# Tuning a minibinder against a META domain protein

The target is a META domain-containing protein from Pseudozobellia sp. WGM2, or possibly one domain of it: MKHLKWLLLSGMLLMLSCNSDDSTTDEETDNKLIGTWELLRHENIDGGSANESPAGESPITITFSPDNNYTGSTQNNEFDGEFENDEQSIILTKFVTTAVSETEWGTTFYNALGESTQENNLNIVLQYAISSDSLFLKYNETRRMLLIQK

The starting design is a 72-residue minibinder: MITFNEAIELAAELVRDGEKGYEDEDGTIYLLEVEDDDDDDYIDATLTVLEADDDDDYEPIGPYQFRIKKEQ

Backbone model:
Amino acid sequence: MKHLKWLLLSGMLLMLSCNSDDSTTDEETDNKLIGTWELLRHENIDGGSANESPAGESPITITFSPDNNYTGSTQNNEFDGEFENDEQSIILTKFVTTAVSETEWGTTFYNALGESTQENNLNIVLQYAISSDSLFLKYNETRRMLLIQK
Amino acid sequence: MITFNEAIELAAELVRDGEKGYEDEDGTIYLLEVEDDDDDDYIDATLTVLEADDDDDYEPIGPYQFRIKKEQ
């Protein structure tokens, strides 16, 4: 009698929590922005011109975390803040940085962020696309950054 | 108007020197508000840009908000 009721309660599939774990995993897989990315080059969207990362300099990286925080570094600086993204755009908010003079490579990176910065609220708005291990960040009408997943 | 990278450098310099503002050759005013909690590793800084219009009114842009790590 009691066992039959407990079997039905167990049969309520409250153990579907295991299946929900799989569903949660699928949702995290759908946000491919999460992870660490290294800047390889600045390039024209239509091809041709490119500026490659220099061999003798520490890589520029950005890490996007599931808690909606980002962190990153250049050779000379560290930065962090909060982000939101949808399928097409990343919004970086609450940007905080150390203030050390940059290399040419680091200056080019900060200038790219600056080209995407809204004057009224300081949000950095980047159009993005992910293809395999590549992250493309468009920062003006003609130029984008290419980053590779680490 | 200064670039984002120049704004960071200006703010860091103003914090280091204890200055509250800067006026450029075009009459644009950059105002820095600083909150320095001795118990914090960061100085909180807000940079407001004031551009003069034709009527001698100032139009605020921003504010730019950032944190400067102490002991740089």

The site on the target includes a strand from Lys94 to Thr98, with Asp80 and Ile124 also in strands. A loop continues from Ala99 to Glu102, helical residues Thr107, Tyr110, Asn111 and Gly114 follow, and another loop supplies Thr117 and Glu119 to Leu122. The binder faces this surface mainly with its first helix and fourth strand.

All structures and binding changes here come from a structure prediction model's assessment of each interface, and none is measured. Each variant is built on the best design so far, called the parent sequence.

## 1. What do Q65W and F66N do in the fourth strand?

Predicted binding is reduced. In the parent sequence, Gln65 only grazes target Phe95, and Phe66 makes no consistent target contact. With both replaced, the model cannot place the binder reliably. Tryptophan may be too bulky here, or losing phenylalanine may loosen the binder's own core, but the two effects cannot be separated.

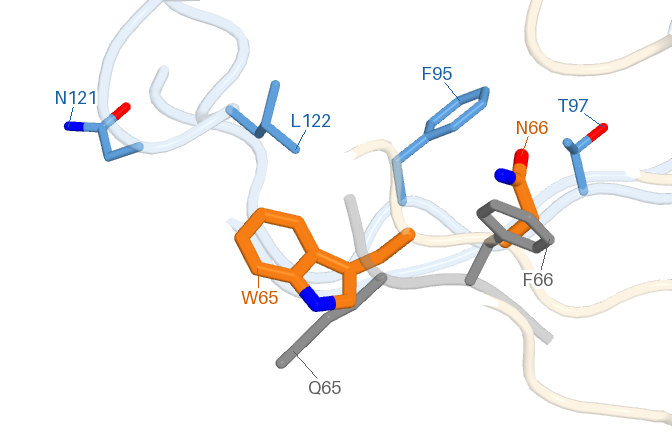
Q65W and F66N near target Phe95, Thr97, Asn121 and Leu122, with old side chains gray, new ones orange and target residues blue. Dashes in these pictures mark polar contacts in a single prediction; the discussion ignores those that don't recur across predictions.

## 2. How does the binder fare with M1H, I8V and I61V?

It is predicted to bind more weakly, and its position becomes uncertain. Binder Met1 originally rests against target Glu119, which Ile61 also brushes. Ile8, in the first helix, fits against target Thr97, Ala99 and Tyr110. Valine is one carbon smaller and may underfill that patch, although either of the other substitutions could contribute.

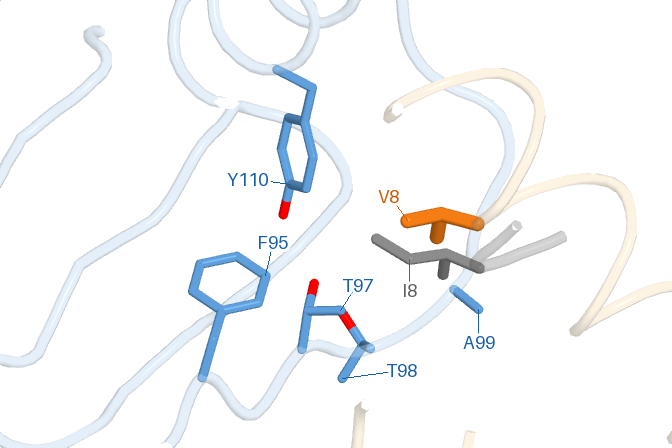
I8V with target Phe95, Thr97, Thr98, Ala99 and Tyr110.

## 3. Do K69N and Q72I matter near the C terminus?

Predicted binding is essentially unchanged. Neither original residue holds a steady contact with the target. The new Asn69 lies against target Thr98, and Ile72 just reaches target Val100. These peripheral contacts seem to add little, and the starting design remains the parent sequence.

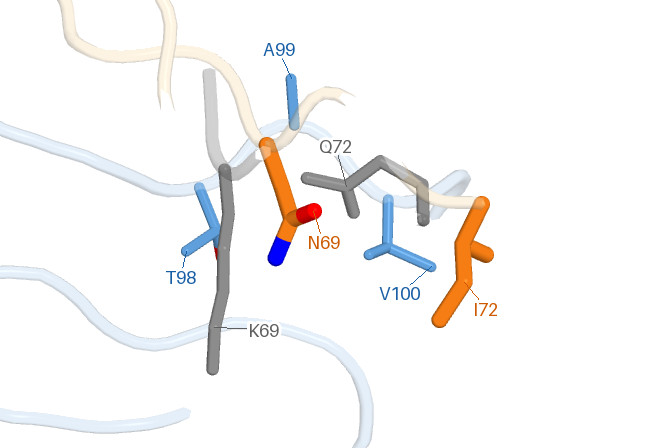
K69N and Q72I near target Thr98, Ala99 and Val100, with the old binder laid onto the new pose.

## 4. What happens with F4M in the first helix?

Predicted binding is improved. Binder Phe4 sits against target Phe95 and Gly114, whereas Met4 sits against Phe95 and Tyr110. Methionine is still hydrophobic but is more flexible than a ring, which probably helps it settle against the two aromatic side chains. As the only substitution, F4M earns the credit and is carried forward.

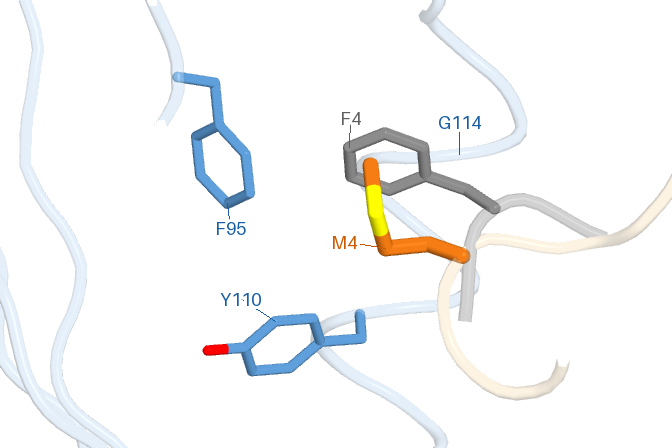
F4M with target Phe95, Tyr110 and Gly114.

## 5. What comes of combining M4G, E9Y and Q65L?

Predicted binding is sharply reduced, and no dependable complex emerges. Glycine removes the side chain that meets target Phe95 and Tyr110, and it tends to destabilize helices. The variant also replaces binder Glu9, which hydrogen-bonds to target Ser101, and Gln65, which in this parent sequence touches target Val96 and shares a backbone hydrogen bond with Thr97. With all these sites disturbed, no single substitution can be blamed.

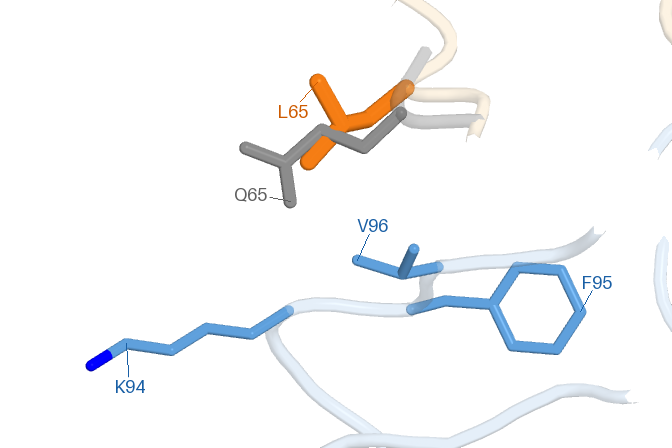
Q65L beside target Lys94, Phe95 and Val96.

## 6. How does the first helix take N5Y and E9Q?

The variant is predicted to bind more weakly. Binder Asn5 hydrogen-bonds to target Asn111 and the backbone of Thr107. Tyr5 stays in touch with both residues and reaches the backbone of target Glu102, while Gln9 trades target Ser101 for the backbone of Ala99.

Binder Thr3 and Met4 gain contacts with target Asn111 and Leu113, respectively. However, binder Met1 leaves target Glu119, and Gln65 loses target Val96 and Thr97. Gains around the helix may be coming at the strand's expense.

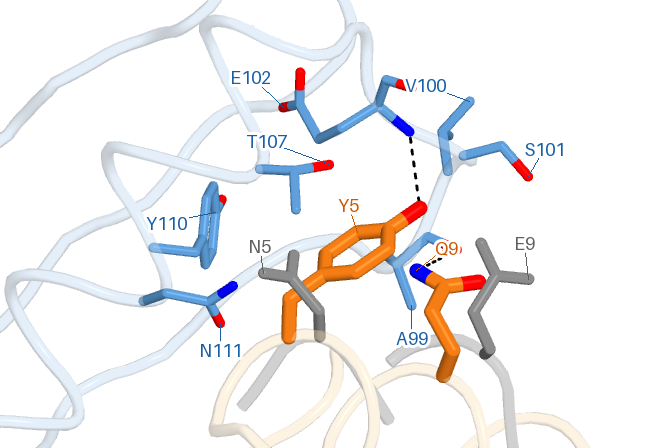
N5Y and E9Q with target Ala99, Ser101, Glu102, Thr107 and Asn111.

## 7. What is the effect of A12F, Q65L and R67T?

Predicted binding is greatly reduced. In the parent sequence, Arg67 forms a salt bridge with target Asp80, and both Gln65 and Arg67 lean on target Val96 and pair their backbones with Thr97. Ala12, in the helix, lightly meets target Ala99, where phenylalanine could be crowded. Threonine cannot supply the salt bridge, but the variant has no trustworthy pose to show which change matters most.

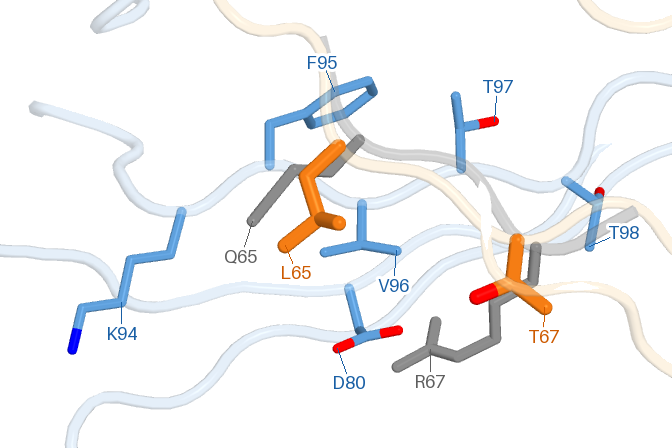
R67T and Q65L near target Asp80 and Lys94 to Thr98, with the variant laid onto the earlier design's pose.

## 8. Where do N5H and Y64M lead?

They lead to reduced predicted binding. Locally, little looks amiss: binder His5 hydrogen-bonds with target Thr107 and Asn111, Met64 keeps the tyrosine's contact with target Leu122, and Met4 adds target Gly114. As in variant 6, though, binder Gln65 loses its hold on target Val96 and Thr97, so weaker strand pairing is a plausible cause.

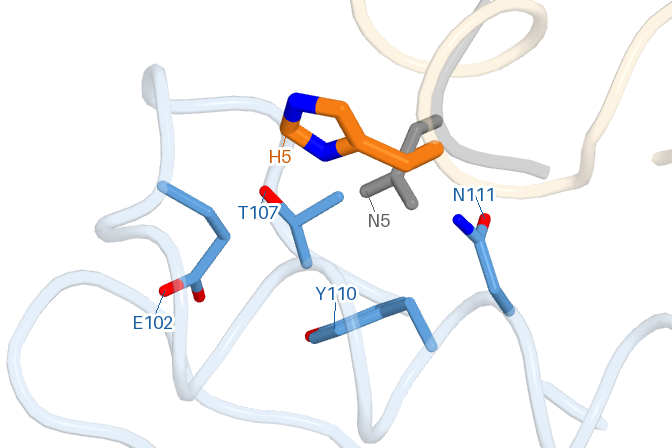
N5H with target Glu102, Thr107, Tyr110 and Asn111.

## 9. What does R67Y do on its own?

Predicted binding is about the same, so the parent sequence keeps Arg67. Tyr67 gives up the salt bridge to target Asp80 but lies along Lys94, Phe95 and Val96, making backbone hydrogen bonds to Phe95 and Thr97. The binder shifts, gaining contacts at target Asn111 and Leu113 while losing others at Tyr110, Glu119 and Leu122. The salt bridge appears replaceable when other contacts compensate.

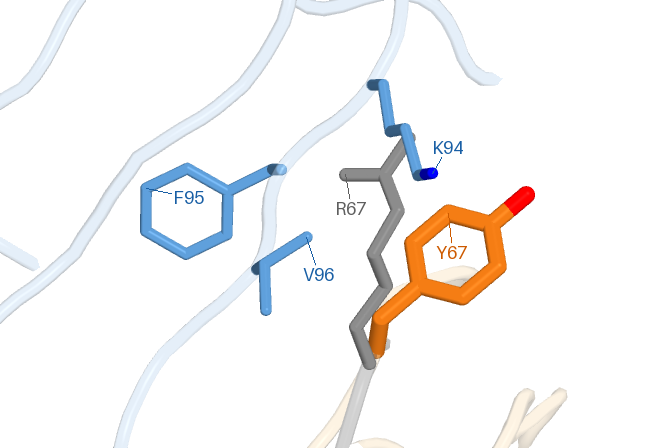
R67Y beside target Lys94, Phe95 and Val96, with the old binder laid onto the new pose.

## 10. How do M4L, E9Q and G62V play out together?

The model predicts weaker binding. Binder Leu4 meets target Phe95 and Tyr110 as methionine does, and Val62 in the fourth strand adds contact with target Asn121 and Leu122. Against that, Gln9 loses the hydrogen bond to target Ser101, and binder Gln65 loses its backbone bond to Thr97. The added packing apparently does not cover these losses.

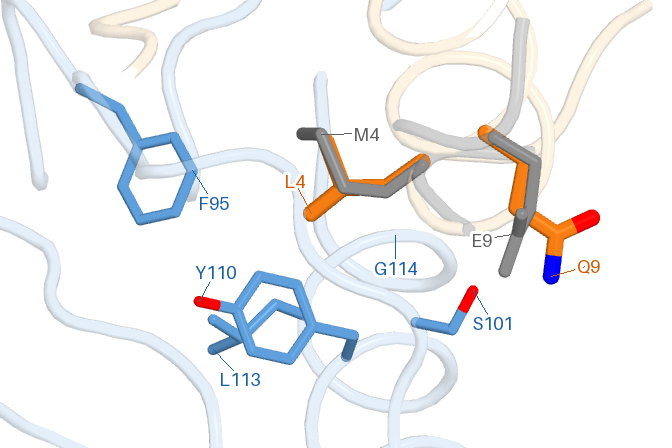
M4L and E9Q with target Phe95, Ser101, Tyr110, Leu113 and Gly114.

## 11. What about I8S, A12M and I68M?

Predicted binding is reduced, with no convincing placement of the binder. Small, polar serine replaces the isoleucine that covers target Ala99 and Tyr110. Binder Ala12 and Ile68, which only skim Ala99, both become methionine. Together with variant 2, this suggests that position 8 needs hydrophobic bulk, although neither variant tests it alone.

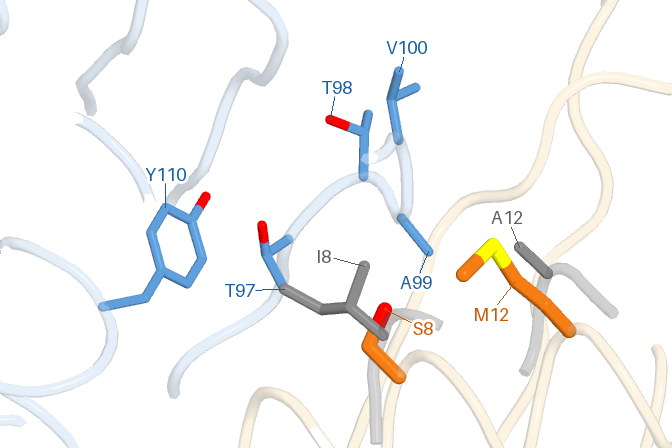
I8S and A12M near target Thr97 to Val100 and Tyr110.

## 12. What follows from N5Y, K20N and P63N?

This variant is predicted to bind more tightly and becomes the parent sequence. Binder Tyr5 spreads its ring against target Glu102, Thr107 and Tyr110 and hydrogen-bonds to the Glu102 backbone. Binder Met4 gains target Leu113 and Ile124, and Val49 gains target Leu122.

Position 20, in a binder loop, still has no regular target contact, and position 63 still only brushes Leu122. Tyrosine is the visible contributor, but it also appears in variant 6, so context matters. Here Glu9 is retained and the Gln65 contacts survive.

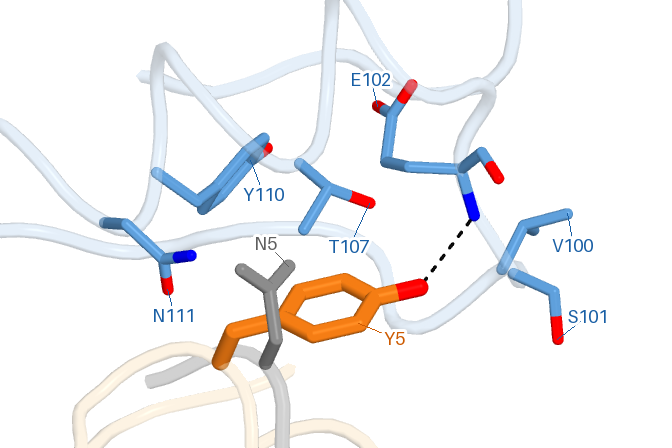
N5Y with target Val100 to Glu102, Thr107, Tyr110 and Asn111.

## 13. How does the interface respond to R67D?

Predicted binding is reduced. Binder Asp67 still touches target Val96 and makes backbone bonds to Phe95 and Thr97, but the salt bridge to Asp80 is gone. The pose shifts, adding contacts at target Asn111 and shedding others at Glu119, Leu122 and Ile124. Since tyrosine is tolerated in variant 9, the missing bridge is probably only part of the explanation. Aspartate offers little packing surface and may be repelled by Asp80.

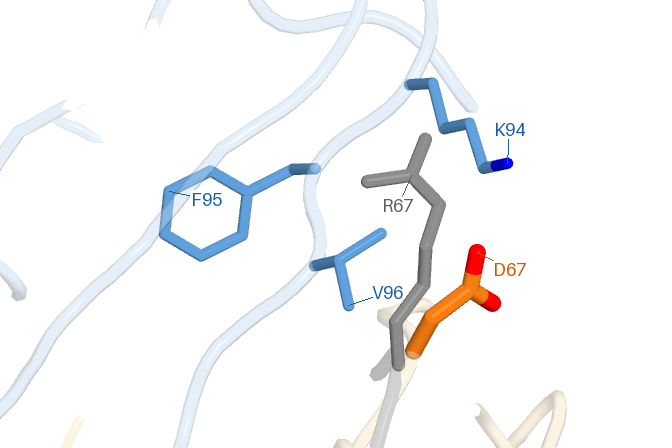
R67D beside target Lys94, Phe95 and Val96, with the old binder laid onto the new pose.

## 14. What does I61P change in the fourth strand?

The variant is predicted to bind more weakly. Binder Ile61 rests against target Asn120, whereas Pro61 makes only glancing contact with Glu119 and Asn120. Binder Val49 also loses target Leu122. Proline has a shorter reach and lacks the backbone NH used in sheets, so it may both remove packing and distort the strand.

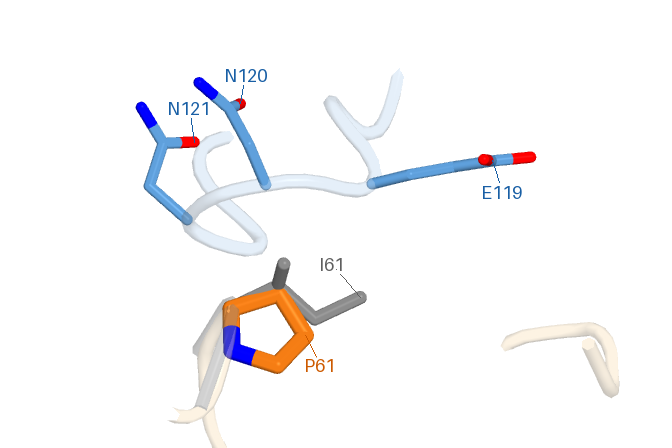
I61P with target Glu119, Asn120 and Asn121.

## 15. What results from Y5K, I61V and Q65I?

Predicted binding falls steeply, and the model finds no reliable arrangement. Lysine removes the ring that lies against target Glu102, Thr107 and Tyr110. Valine shortens the side chain at target Asn120, and isoleucine replaces the glutamine next to target Val96 and Thr97. As in variants 1, 5 and 7, a Gln65 substitution accompanies an uncertain pose, but again it comes with other changes.

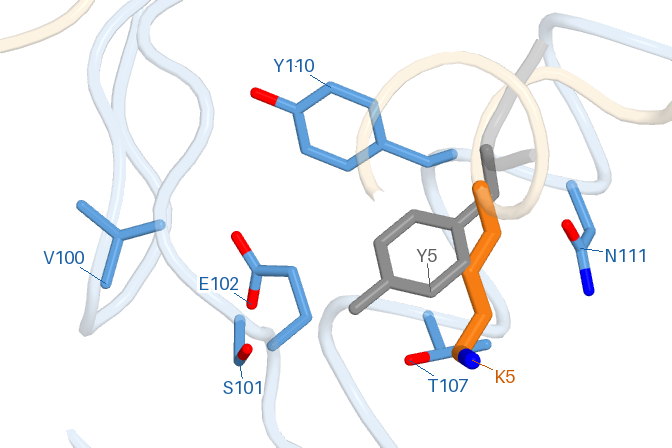
Y5K with target Val100 to Glu102, Thr107, Tyr110 and Asn111.

## 16. Do M1Q and T46I make a difference?

Yes, predicted binding is improved, and both are kept. Where binder Met1 simply touches target Glu119, Gln1 hydrogen-bonds to its backbone, a natural role for a polar residue beside a loop. Position 46, in the binder's third strand, has no stable target contact before or after. Isoleucine might support the fold, but the contacts do not reveal its part.

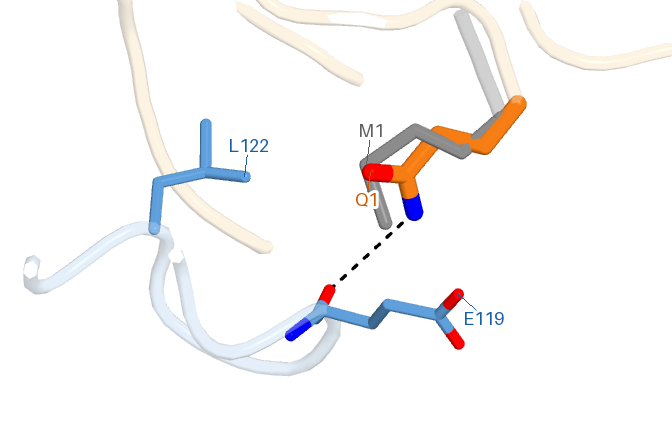
M1Q with target Glu119 and Leu122.

## 17. What do D53K, Y64R and K69P bring?

The variant is predicted to bind more tightly, and all three are carried forward. Binder Arg64 keeps the contact with target Leu122 and adds hydrogen bonds to Thr117 and the Leu122 backbone. Arginine's long nonpolar stem and polar tip seem well matched to this loop. Binder Pro69 gains target Val100, while Lys53 makes no lasting target contact.

Elsewhere, binder Thr3 and Tyr5 gain hydrogen bonds to target Asn111, and Tyr42 meets target Thr98. Binder Gln1 loses its bond to Glu119, and Tyr5 leaves target Tyr110. Positions 64 and 69 are both plausible sources of the gain.

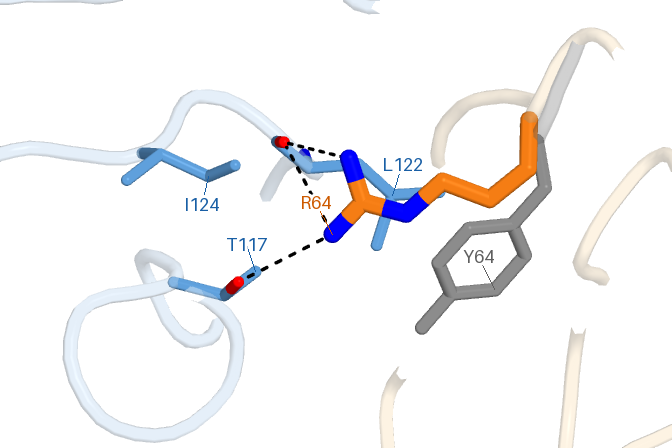
Y64R with target Thr117, Leu122 and Ile124.

## What does this target want from a binder?

Variant 17 is the best design overall and is predicted to bind far more tightly than the start, with a confidently modelled interface. It carries M1Q, F4M, N5Y, K20N, T46I, D53K, P63N, Y64R and K69P.

Its sequence is: QITMYEAIELAAELVRDGENGYEDEDGTIYLLEVEDDDDDDYIDAILTVLEAKDDDDYEPIGNRQFRIPKEQ

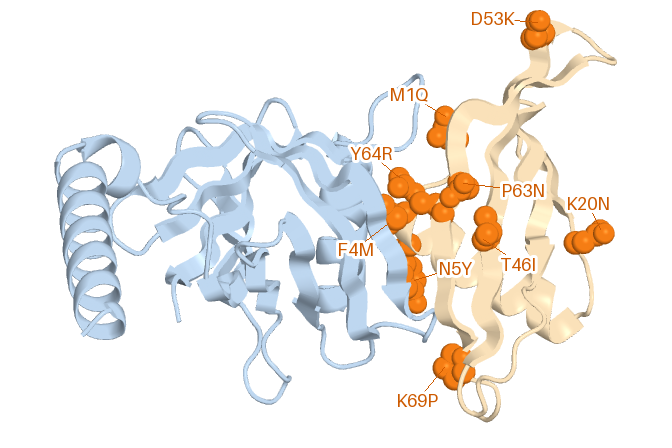
The final complex, with the target pale blue, the binder pale orange and side chains that differ from the start as orange spheres.

In the binder's first helix, the predictions favor hydrophobic side chains over the target surface around Phe95, Ala99 and Tyr110. Flexible Met4 has the cleanest support, since it is the only gain isolated in a single substitution. Ile8 appears to supply useful bulk. Tyr5 combines a ring with a hydrogen bond to target Glu102, though its benefit depends on context.

Along the fourth strand, they favor backbone pairing from binder Gln65 and Arg67 to target Thr97, extended by Arg67 to Ala99, with binder Phe66 lying against both target residues. Position 67 accepts arginine, which pairs with target Asp80, or tyrosine, which offers broader packing. On either side, the favored design has Ile61 and Arg64 toward the target loop containing Leu122, and Pro69 at target Val100.

The clearest things to avoid are aspartate at binder position 67 and proline at 61. More tentatively, because these changes always come in combination, the predictions disfavor glycine at 4, lysine at 5, smaller residues at 8, and replacing Glu9 or Gln65. New side-chain contacts look most useful when the backbone pairing with the target's strand stays intact.